# Mutations in a minibinder against a Patulibacter Aha1-like domain

The starting design was a 63-residue minibinder against the Activator of Hsp90 ATPase homologue 1/2-like C-terminal domain-containing protein from Patulibacter.

Target sequence, possibly a single domain: MSDPVIDPIVRRELLLAADRDTVWSMLADADGLAEWLADEVELDVEPGAEGRLRWDDGEERRAVVEEVADRRRVVLRWWQEGGDPSLVELTLDEVDGGTRLVVVELPLAVLRAVGERLPAIVVGDGPAAGGVGGRPVARALACA

Starting binder: MKKKKKYRATLRDENGNVVDVVYAPSERKAIAIMLYRYVGKFSRLRRDNKNKKYTLTVERIEQ

Computed backbone of the complex, before any changes:
């Protein structure tokens, strides 16, 4: 059965039996991201930084870091050349037995559509995509 | 230096079913492999159940 409800948001939650600092080190710089996210990463993980990610099959994405909350969250906006951008939110929490990683990807077109139906949703791609109050991905998840 | 695969990572779904098992030379590498497979490239959309929860454990094995 195909998806009976169109839900454009991708969410993955993983409970990792590893401490938060170990998991954070895999998100917090290009070398860490290159271990799992892409084959090559040129990106400083600092708010406003621009970079790129490449995969061995030739796929490439441009990225802008929208937010970094030390040891808790990284938010990226990324896109393929000629493609539509998405927000990707990576969030860590300490939990009993390890670290919970939640990863959400939300196409910006979907976020705008949700904001249109639910005016209280703040879209992060206004004049400055990273300038919204509150967390747009969290608000979109609450409305879906 | 040649590295032996001393660690086994097991990924389980929310019902406890084993989804995948990998062997790696370190705990970090085992975690990285599972993050790549199940997080690092999102399906573009909506063909899968979009809200998935997993538990990943890593154990050292003696060779």
């Amino acid at each position: 059965m195909s998806d009976p409800v169109i839900d454009p948001i991708v969410r993955r939650e993983l409970l990792l039996a590893a401490d938060r600092d170990t998991v954070w080190s895999m998100l917090a710089d290009a070398d860490g991201l290159a271990e799992w996210l892409a084959d090559e990463v040129e990106l400083d993980v600092e708010p406003g930084a621009e970079g790129r990610l490449r995969w061995d099959d030739g796929e490439e994405r441009r990225a802008v870091v929208e937010e970094v909350a030390d040891r808790r969250r990284v938010v990226l906006r990324w896109w393929q050349e000629g493609g539509d951008p998405s927000l990707v939110e990576l969030t860590l929490d300490e939990v009993d037995g390890g670290t919970r990683l939640v990863v959400v990807e939300l196409p910006l077109a979907v976020l705008r559509a949700v904001g249109e139906r639910l005016p209280a949703i703040v879209v992060g791609d206004g004049p400055a995509a990273g300038g919204v109050g509150g967390r747009p991905v969290a608000r979109a998840l609450a409305c879906a | 230096m040649k590295k032996k695969k001393k660690y086994r990572a097991t990924l389980r779904d929310e019902n406890g079913n084993v989804v995948d098992v990998v062997y790696a030379p370190s705990e970090r590498k085992a975690i990285a492999i599972m993050l790549y497979r199940y997080v690092g490239k999102f399906s573009r959309l909506r063909r899968d159940n979009k809200n998935k929860k997993y538990t990943l454990t890593v154990e050292r094995i003696e060779q």

The binder's third strand paired with the target strand running from Arg11 to Leu15. Its first helix laid Ile31, Leu35, Tyr36 and Val39 on a hydrophobic patch around target Leu14, Met26 and Trp36. Nearby, binder Arg28 formed a hydrogen bond with target Ser25 and a salt bridge with target Glu35. All structures and effects on binding were computational predictions, and none was measured.

Each variant was built on the running best, which was replaced only where stated. Mutations always refer to the binder.

(1) In the Gly40Val/Leu56Phe variant, predicted binding was much weaker than in the starting design. Val40, in the first helix, pressed against target Trp36 and Leu37, which glycine had only grazed. Phe56 kept the third strand's backbone bonds and its contact with target Leu16. Binder Leu35 lost target Met26, and Lys50 lost its backbone bond to target Arg11, suggesting that added bulk at either site displaced the binder.

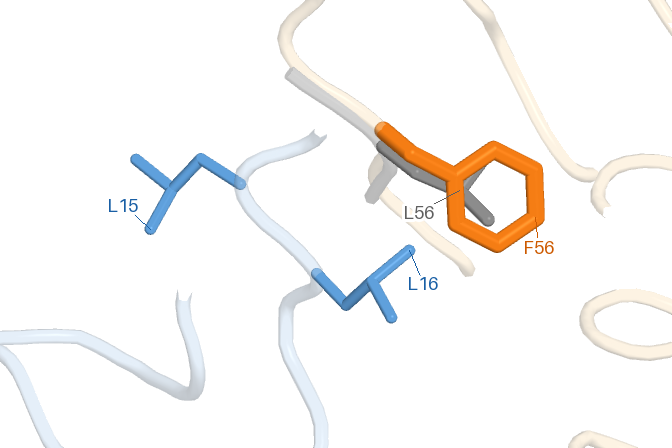
Leu56Phe beside target Leu15 and Leu16, with the old side chain gray, the new one orange and target residues blue. These views use one predicted model apiece and draw its polar contacts as dashes; only those that persist from model to model count as bonds in the text.

(2) Relative to the running best, Ala32Arg/Tyr54Phe gave a poorer predicted binder. Arg32, in the first helix, reached target Met26 as well as Glu35, while Phe54 preserved tyrosine's strand contacts. Binder Arg28 no longer packed against target Glu35, perhaps crowded by the second arginine, and Arg44 lost its salt bridge to target Glu59.

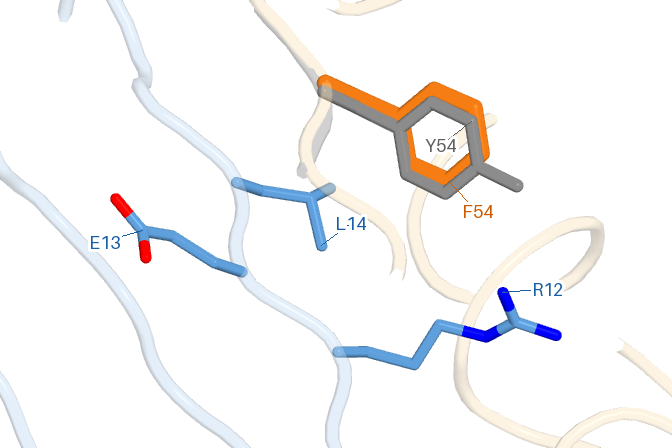
Tyr54Phe with target Arg12, Glu13 and Leu14.

(3) Asn49Gly/Lys50Tyr yielded a tighter predicted binder, which became the running best. In the loop before the third strand, Tyr50 exchanged lysine's contacts with target Asp7 and Val10 for packing against Ile9, and kept the backbone bond to target Arg11. Both new residues accepted backbone hydrogen bonds from target Arg12, which Asn49 had hardly touched. Glycine's flexibility may have let the loop settle there, although neither mutation was tested alone.

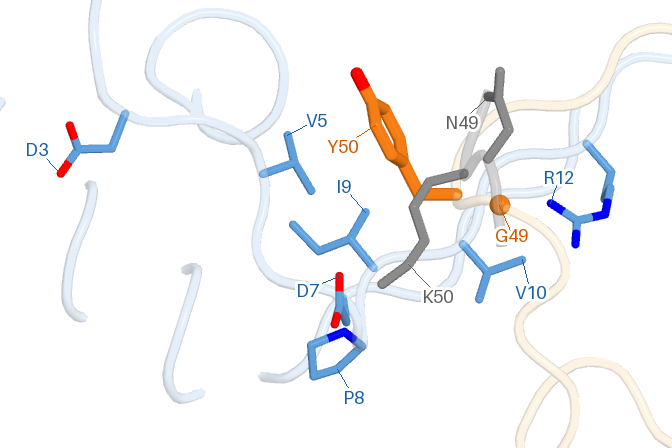
Asn49Gly/Lys50Tyr near target Asp7, Ile9, Val10 and Arg12.

(4) Lys52Arg/Leu56Tyr was a large predicted setback. Both strand residues kept their backbone pairing, and Tyr56 still lay against target Leu16. However, Arg52 brought its positive charge close to target Arg12, binder Gly49 lost its bond to that residue, and Tyr54 lost target Leu14. Charge repulsion or a poorly fitting ring at position 56 could have been responsible.

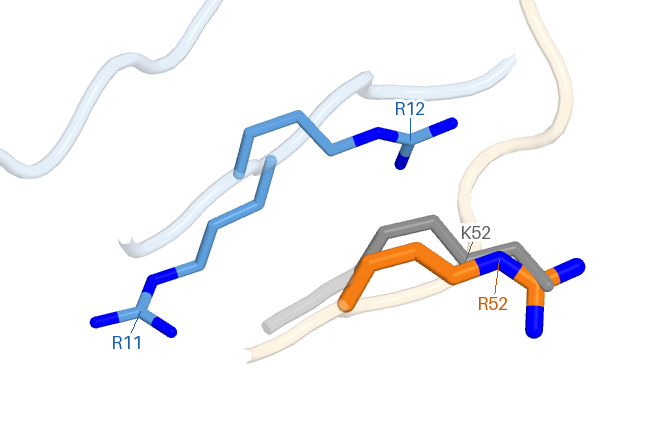
Lys52Arg with target Arg11 and Arg12.

(5) With Arg28Leu/Val39Ile in place, the binder was predicted to underperform the running best. Leu28 rested on target Met26 but could not reproduce arginine's bonds to Ser25 and Glu35. The larger Ile39 kept target Trp36 and Val103 and traded Leu14 for Arg12. Binder Lys29 took up a salt bridge with target Glu35, apparently without making good the losses.

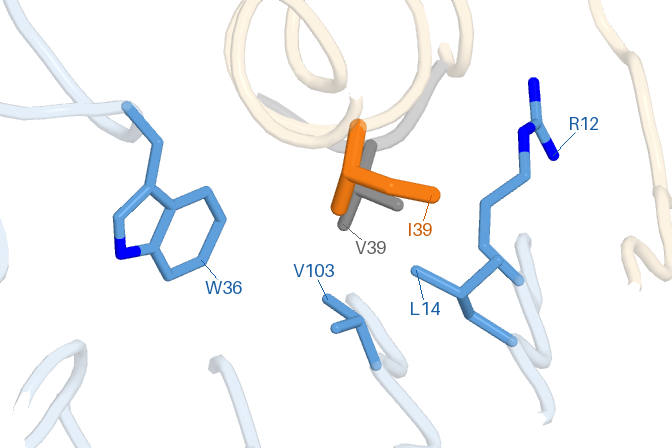
Val39Ile among target Arg12, Leu14, Trp36 and Val103.

(6) The computed effect of Ala32Lys/Tyr54Asp on binding was strongly detrimental. Lys32 touched target Glu35, as alanine had. Asp54 lost both the packing against target Leu14 and the backbone bonds to Glu13 and Leu15, and binder residues 49 and 50 also lost backbone bonds. Aspartate favors neither strands nor hydrophobic surroundings, so it plausibly loosened the pairing.

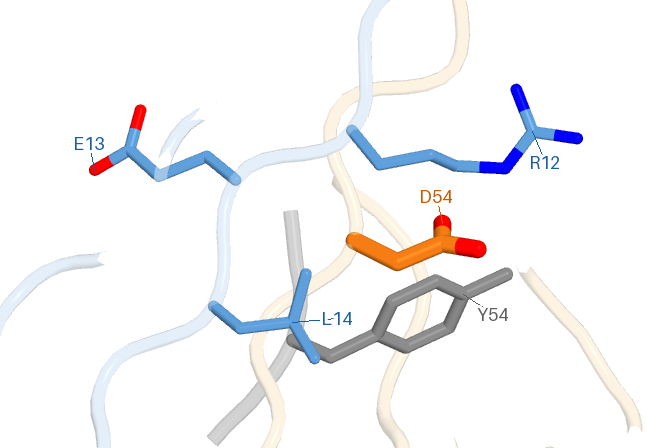
Tyr54Asp with target Arg12, Glu13 and Leu14.

(7) In the Arg28Met/Leu35Phe variant, modelled binding was far weaker than in the running best. Met28 lay against target Thr22 and Met26, giving up the polar bonds to Ser25 and Glu35. Phe35 kept leucine's contacts with target Met26, Trp36 and Leu101 and added Leu14, Leu16 and Val23. The wider contact either failed to offset the loss of arginine or itself reflected crowding.

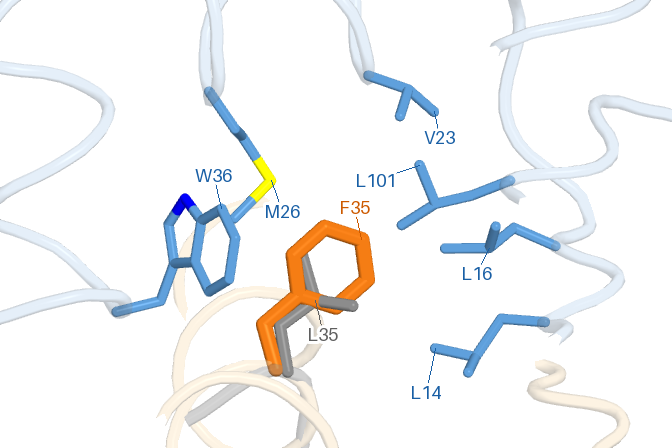
Leu35Phe among target Leu14, Leu16, Val23, Met26, Trp36 and Leu101.

(8) Relative to the running best, Arg28Glu/Ile31Leu made a much poorer predicted binder. Glu28 lost all of arginine's contacts and merely brushed target Thr22. Leu31, a helical turn away, kept target Met26 and added Leu16. The likelier cause was the charge reversal, which replaced a partner for target Glu35 with a like charge.

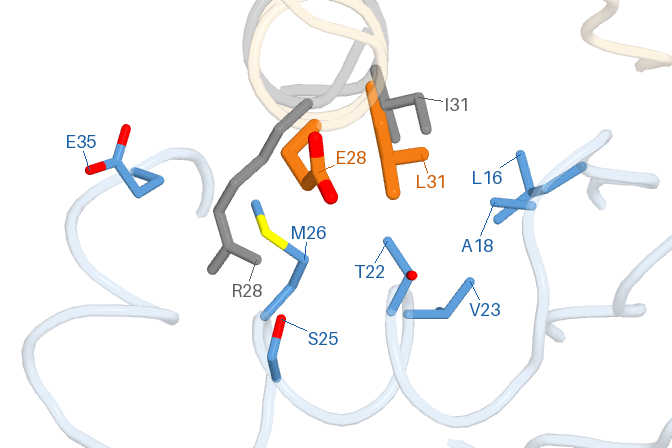
Arg28Glu/Ile31Leu near target Leu16, Thr22, Ser25, Met26 and Glu35.

(9) Tyr54Phe/Thr57Asn yielded a binder predicted to be about equivalent to the running best. Phe54 kept the strand pairing and the contact with target Leu14, and Asn57, like threonine, scarcely reached target Ala17. The tyrosine hydroxyl thus seemed dispensable, which pointed toward Ala32Arg as the liability in variant 2.

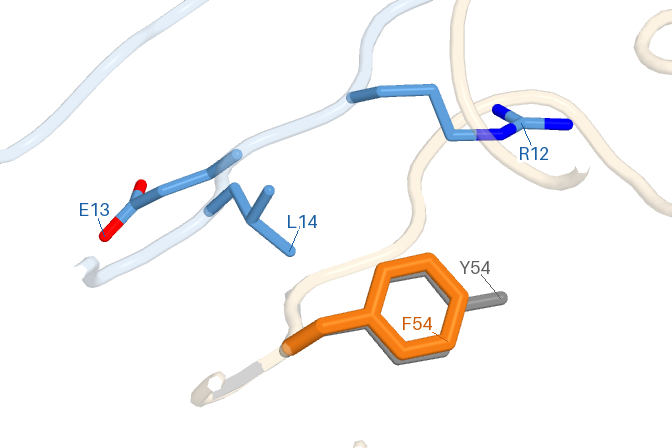
Tyr54Phe with target Arg12, Glu13 and Leu14.

(10) Arg28Leu/Thr55Pro was a large computed setback. The binder could not be placed reliably, so its new contacts were unknown. Leucine could not supply Arg28's polar bonds, and proline replaced a strand residue that had lain against target Leu15. Since Arg28Leu had accompanied a smaller loss in variant 5, proline probably added damage by distorting the strand.

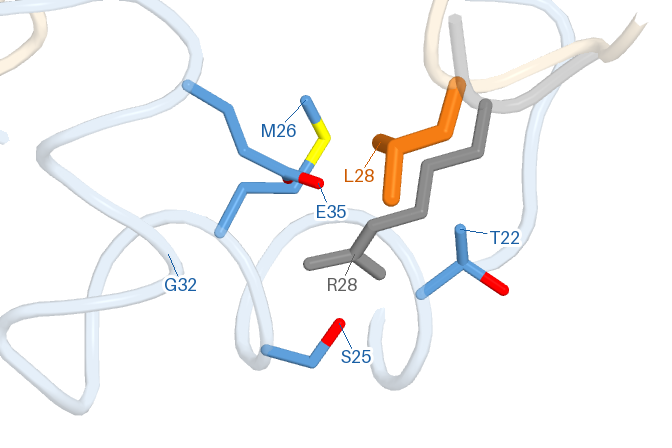
Arg28Leu, laid onto the earlier design's pose, near target Ser25, Met26 and Glu35.

(11) With Lys41Arg/Arg44His in place, the binder was predicted to roughly match the running best. Lys41, in the loop between the helices, had only skirted target Leu37 and Trp55 to Asp57, and Arg41 made no lasting contact. Neither arginine nor histidine at position 44, in the second helix, engaged the target consistently. Binder Arg46 gained a salt bridge to target Asp7 without evident benefit.

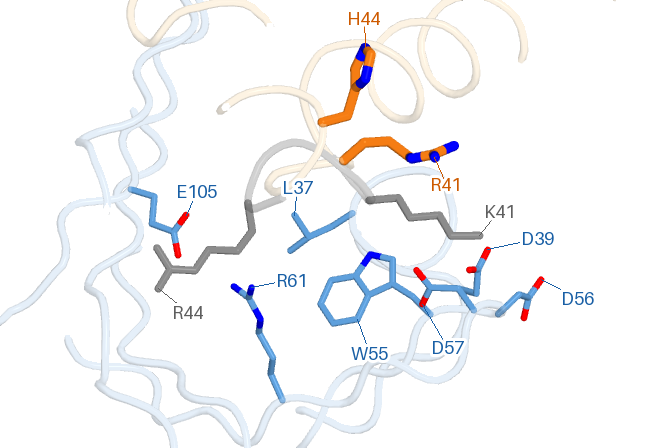
Lys41Arg/Arg44His with target Leu37, Trp55, Asp57 and Arg61.

(12) The predicted effect of Leu35Tyr/Tyr50Glu was severely detrimental. No dependable model of the complex emerged, leaving the cause uncertain. Tyr35 would have pushed a large ring and a hydroxyl into leucine's hydrophobic site among target Met26, Trp36 and Leu101. Glu50 replaced the ring that had covered target Ile9 with a charge.

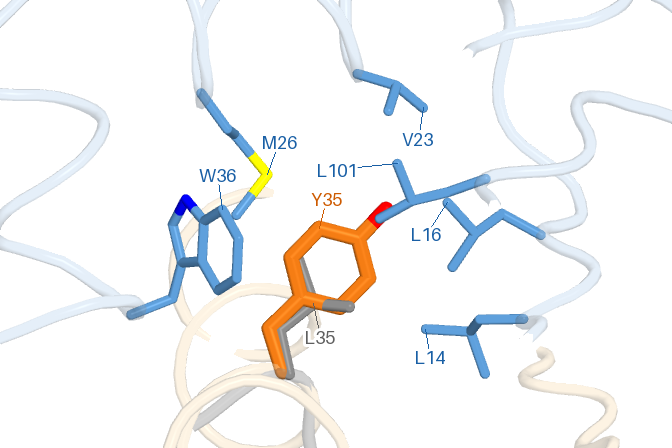
Leu35Tyr with target Leu14, Leu16, Met26, Trp36 and Leu101.

(13) In the Lys41Arg/Asn51Asp variant, computed binding was about as strong as in the running best. Arg41 now lay against target Trp55 and formed a salt bridge with Asp57. Asp51, opening the third strand, turned asparagine's hydrogen bond with target Arg11 into a salt bridge. These charge pairs brought no clear gain, perhaps because water competed for them.

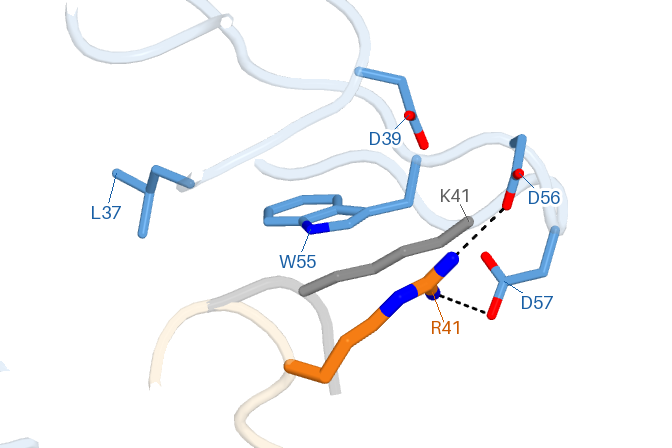
Lys41Arg near target Leu37, Asp39, Trp55 and Asp57.

(14) Relative to the running best, Arg28Trp/Leu45Glu gave a poorer predicted binder. Trp28 kept a hydrogen bond to target Ser25 and covered Met26, Gly32 and Glu35, but could form no salt bridge. Binder Ala32 lost target Glu35, and Leu35 lost target Met26. Position 45, in the second helix, had no consistent contact before or after, making tryptophan the likelier cause.

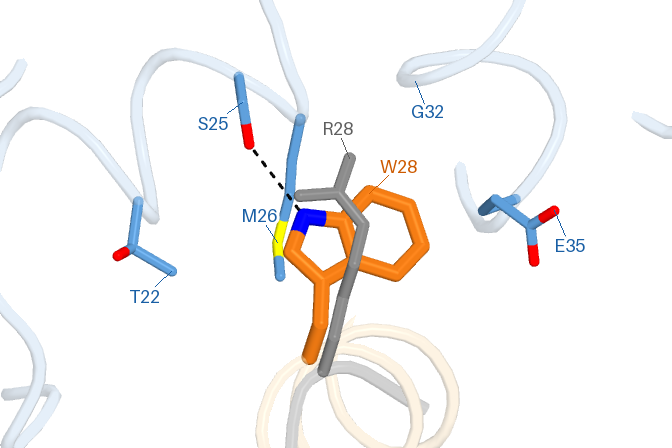
Arg28Trp with target Ser25, Met26, Gly32 and Glu35.

(15) Lys41Met/Tyr50Met yielded a binder modelled as roughly equivalent to the running best. Met41 stayed clear of the target. Met50 lost the bond to target Arg12 but kept the packing against Ile9 and the backbone pairing with Arg11. A nonaromatic hydrophobic side chain therefore seemed sufficient here.

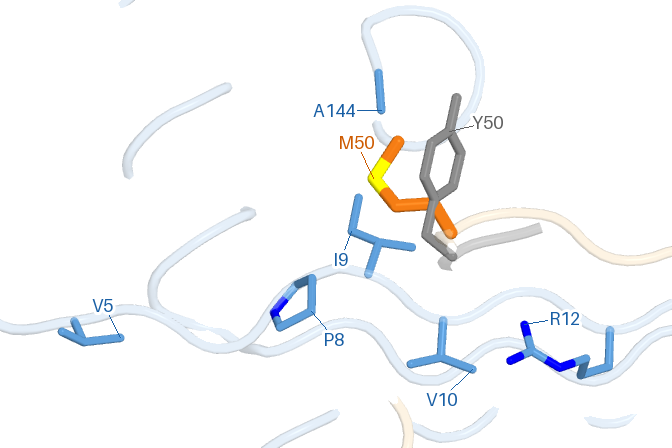
Tyr50Met near target Pro8, Ile9, Val10 and Arg12.

(16) Arg28Tyr/Leu35Ile was a major predicted setback. Tyr28 lay against target Met26 and Glu35 without arginine's hydrogen bond or salt bridge. Ile35 kept target Trp36 and Leu101 but exchanged Met26 for Leu14, and its branched shape may have suited the helix less well. A new salt bridge from binder Lys29 to target Glu35 again failed to rescue the variant.

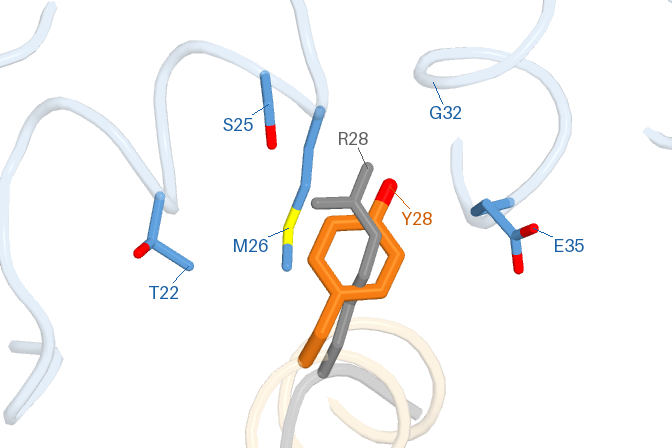
Arg28Tyr with target Ser25, Met26, Gly32 and Glu35.

(17) With Tyr38Phe/Arg44His in place, the binder was predicted to fall far short of the running best. His44 again made no stable contact. Phe38, in the first helix, packed against target Arg12 and Leu14, whereas tyrosine had only grazed Arg12. Binder Tyr50 lost its bond to target Arg12, and Tyr54 lost target Leu14. Because Arg44His was tolerated in variant 11, suspicion fell on Phe38, though the contacts hardly explained so large a loss.

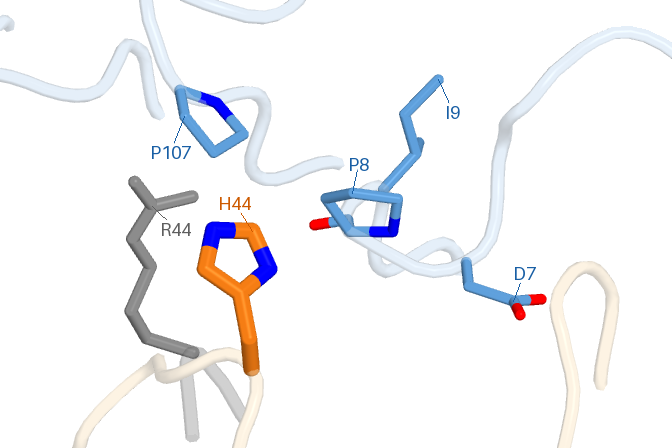
Arg44His, with the old binder laid onto the new pose, near target Asp7, Pro8, Ile9 and Pro107.

(18) The predicted effect of Val39Ala/Lys41Arg was favorable, and the variant became the running best. Ala39 kept target Trp36 but gave up valine's contacts with Leu14 and Val103, while Arg41 only brushed target Trp55. Binder Leu35 gained target Leu14 and Leu16, and Ser43 formed a hydrogen bond with target Asp57. Since both earlier Lys41Arg variants were neutral, the smaller alanine may have let the helix seat more closely, although it was never tested alone.

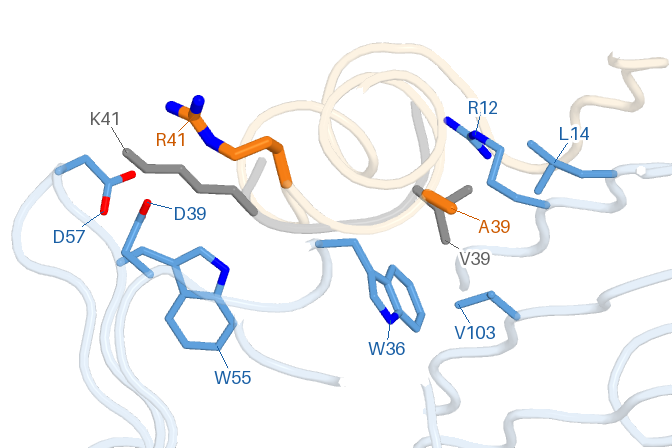
Val39Ala/Lys41Arg with target Leu14, Trp36, Trp55, Asp57 and Val103.

The best design overall carried Val39Ala/Lys41Arg/Asn49Gly/Lys50Tyr. It was predicted to bind far better than the starting design, with a confidently modelled interface.

Final binder: MKKKKKYRATLRDENGNVVDVVYAPSERKAIAIMLYRYAGRFSRLRRDGYNKKYTLTVERIEQ

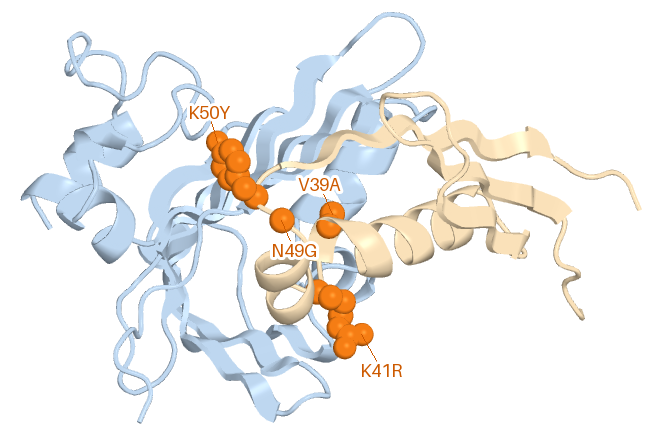
The final complex, with the target pale blue, the binder pale orange and side chains that differ from the start as orange spheres.

For this target, the predictions favored an intact binder strand, from residue 50 to 56, paired with target Arg11 to Ala17. They favored tyrosine or methionine at position 50 over target Ile9, preceded by glycine, an aromatic residue at 54 against target Leu14, and leucine at 56 against target Leu16. In the first helix, they favored Arg28 for target Ser25 and Glu35, Leu35 in the hydrophobic patch, Tyr38, and small residues at 32, 39 and 40. The final model also placed binder Phe42 against target Val10, Leu37, Trp78 and Val103, and paired binder Arg46 with target Glu59 and Glu105, though neither position was varied.

Because mutations came in pairs, individual effects remained inferences. Even so, the predictions argued against replacing binder Arg28 or Leu35, putting aspartate or proline in the middle of the strand, setting Arg52 beside target Arg12, or adding bulk at 32, 39, 40 or 56. Extra contacts or peripheral salt bridges did not by themselves improve predicted binding.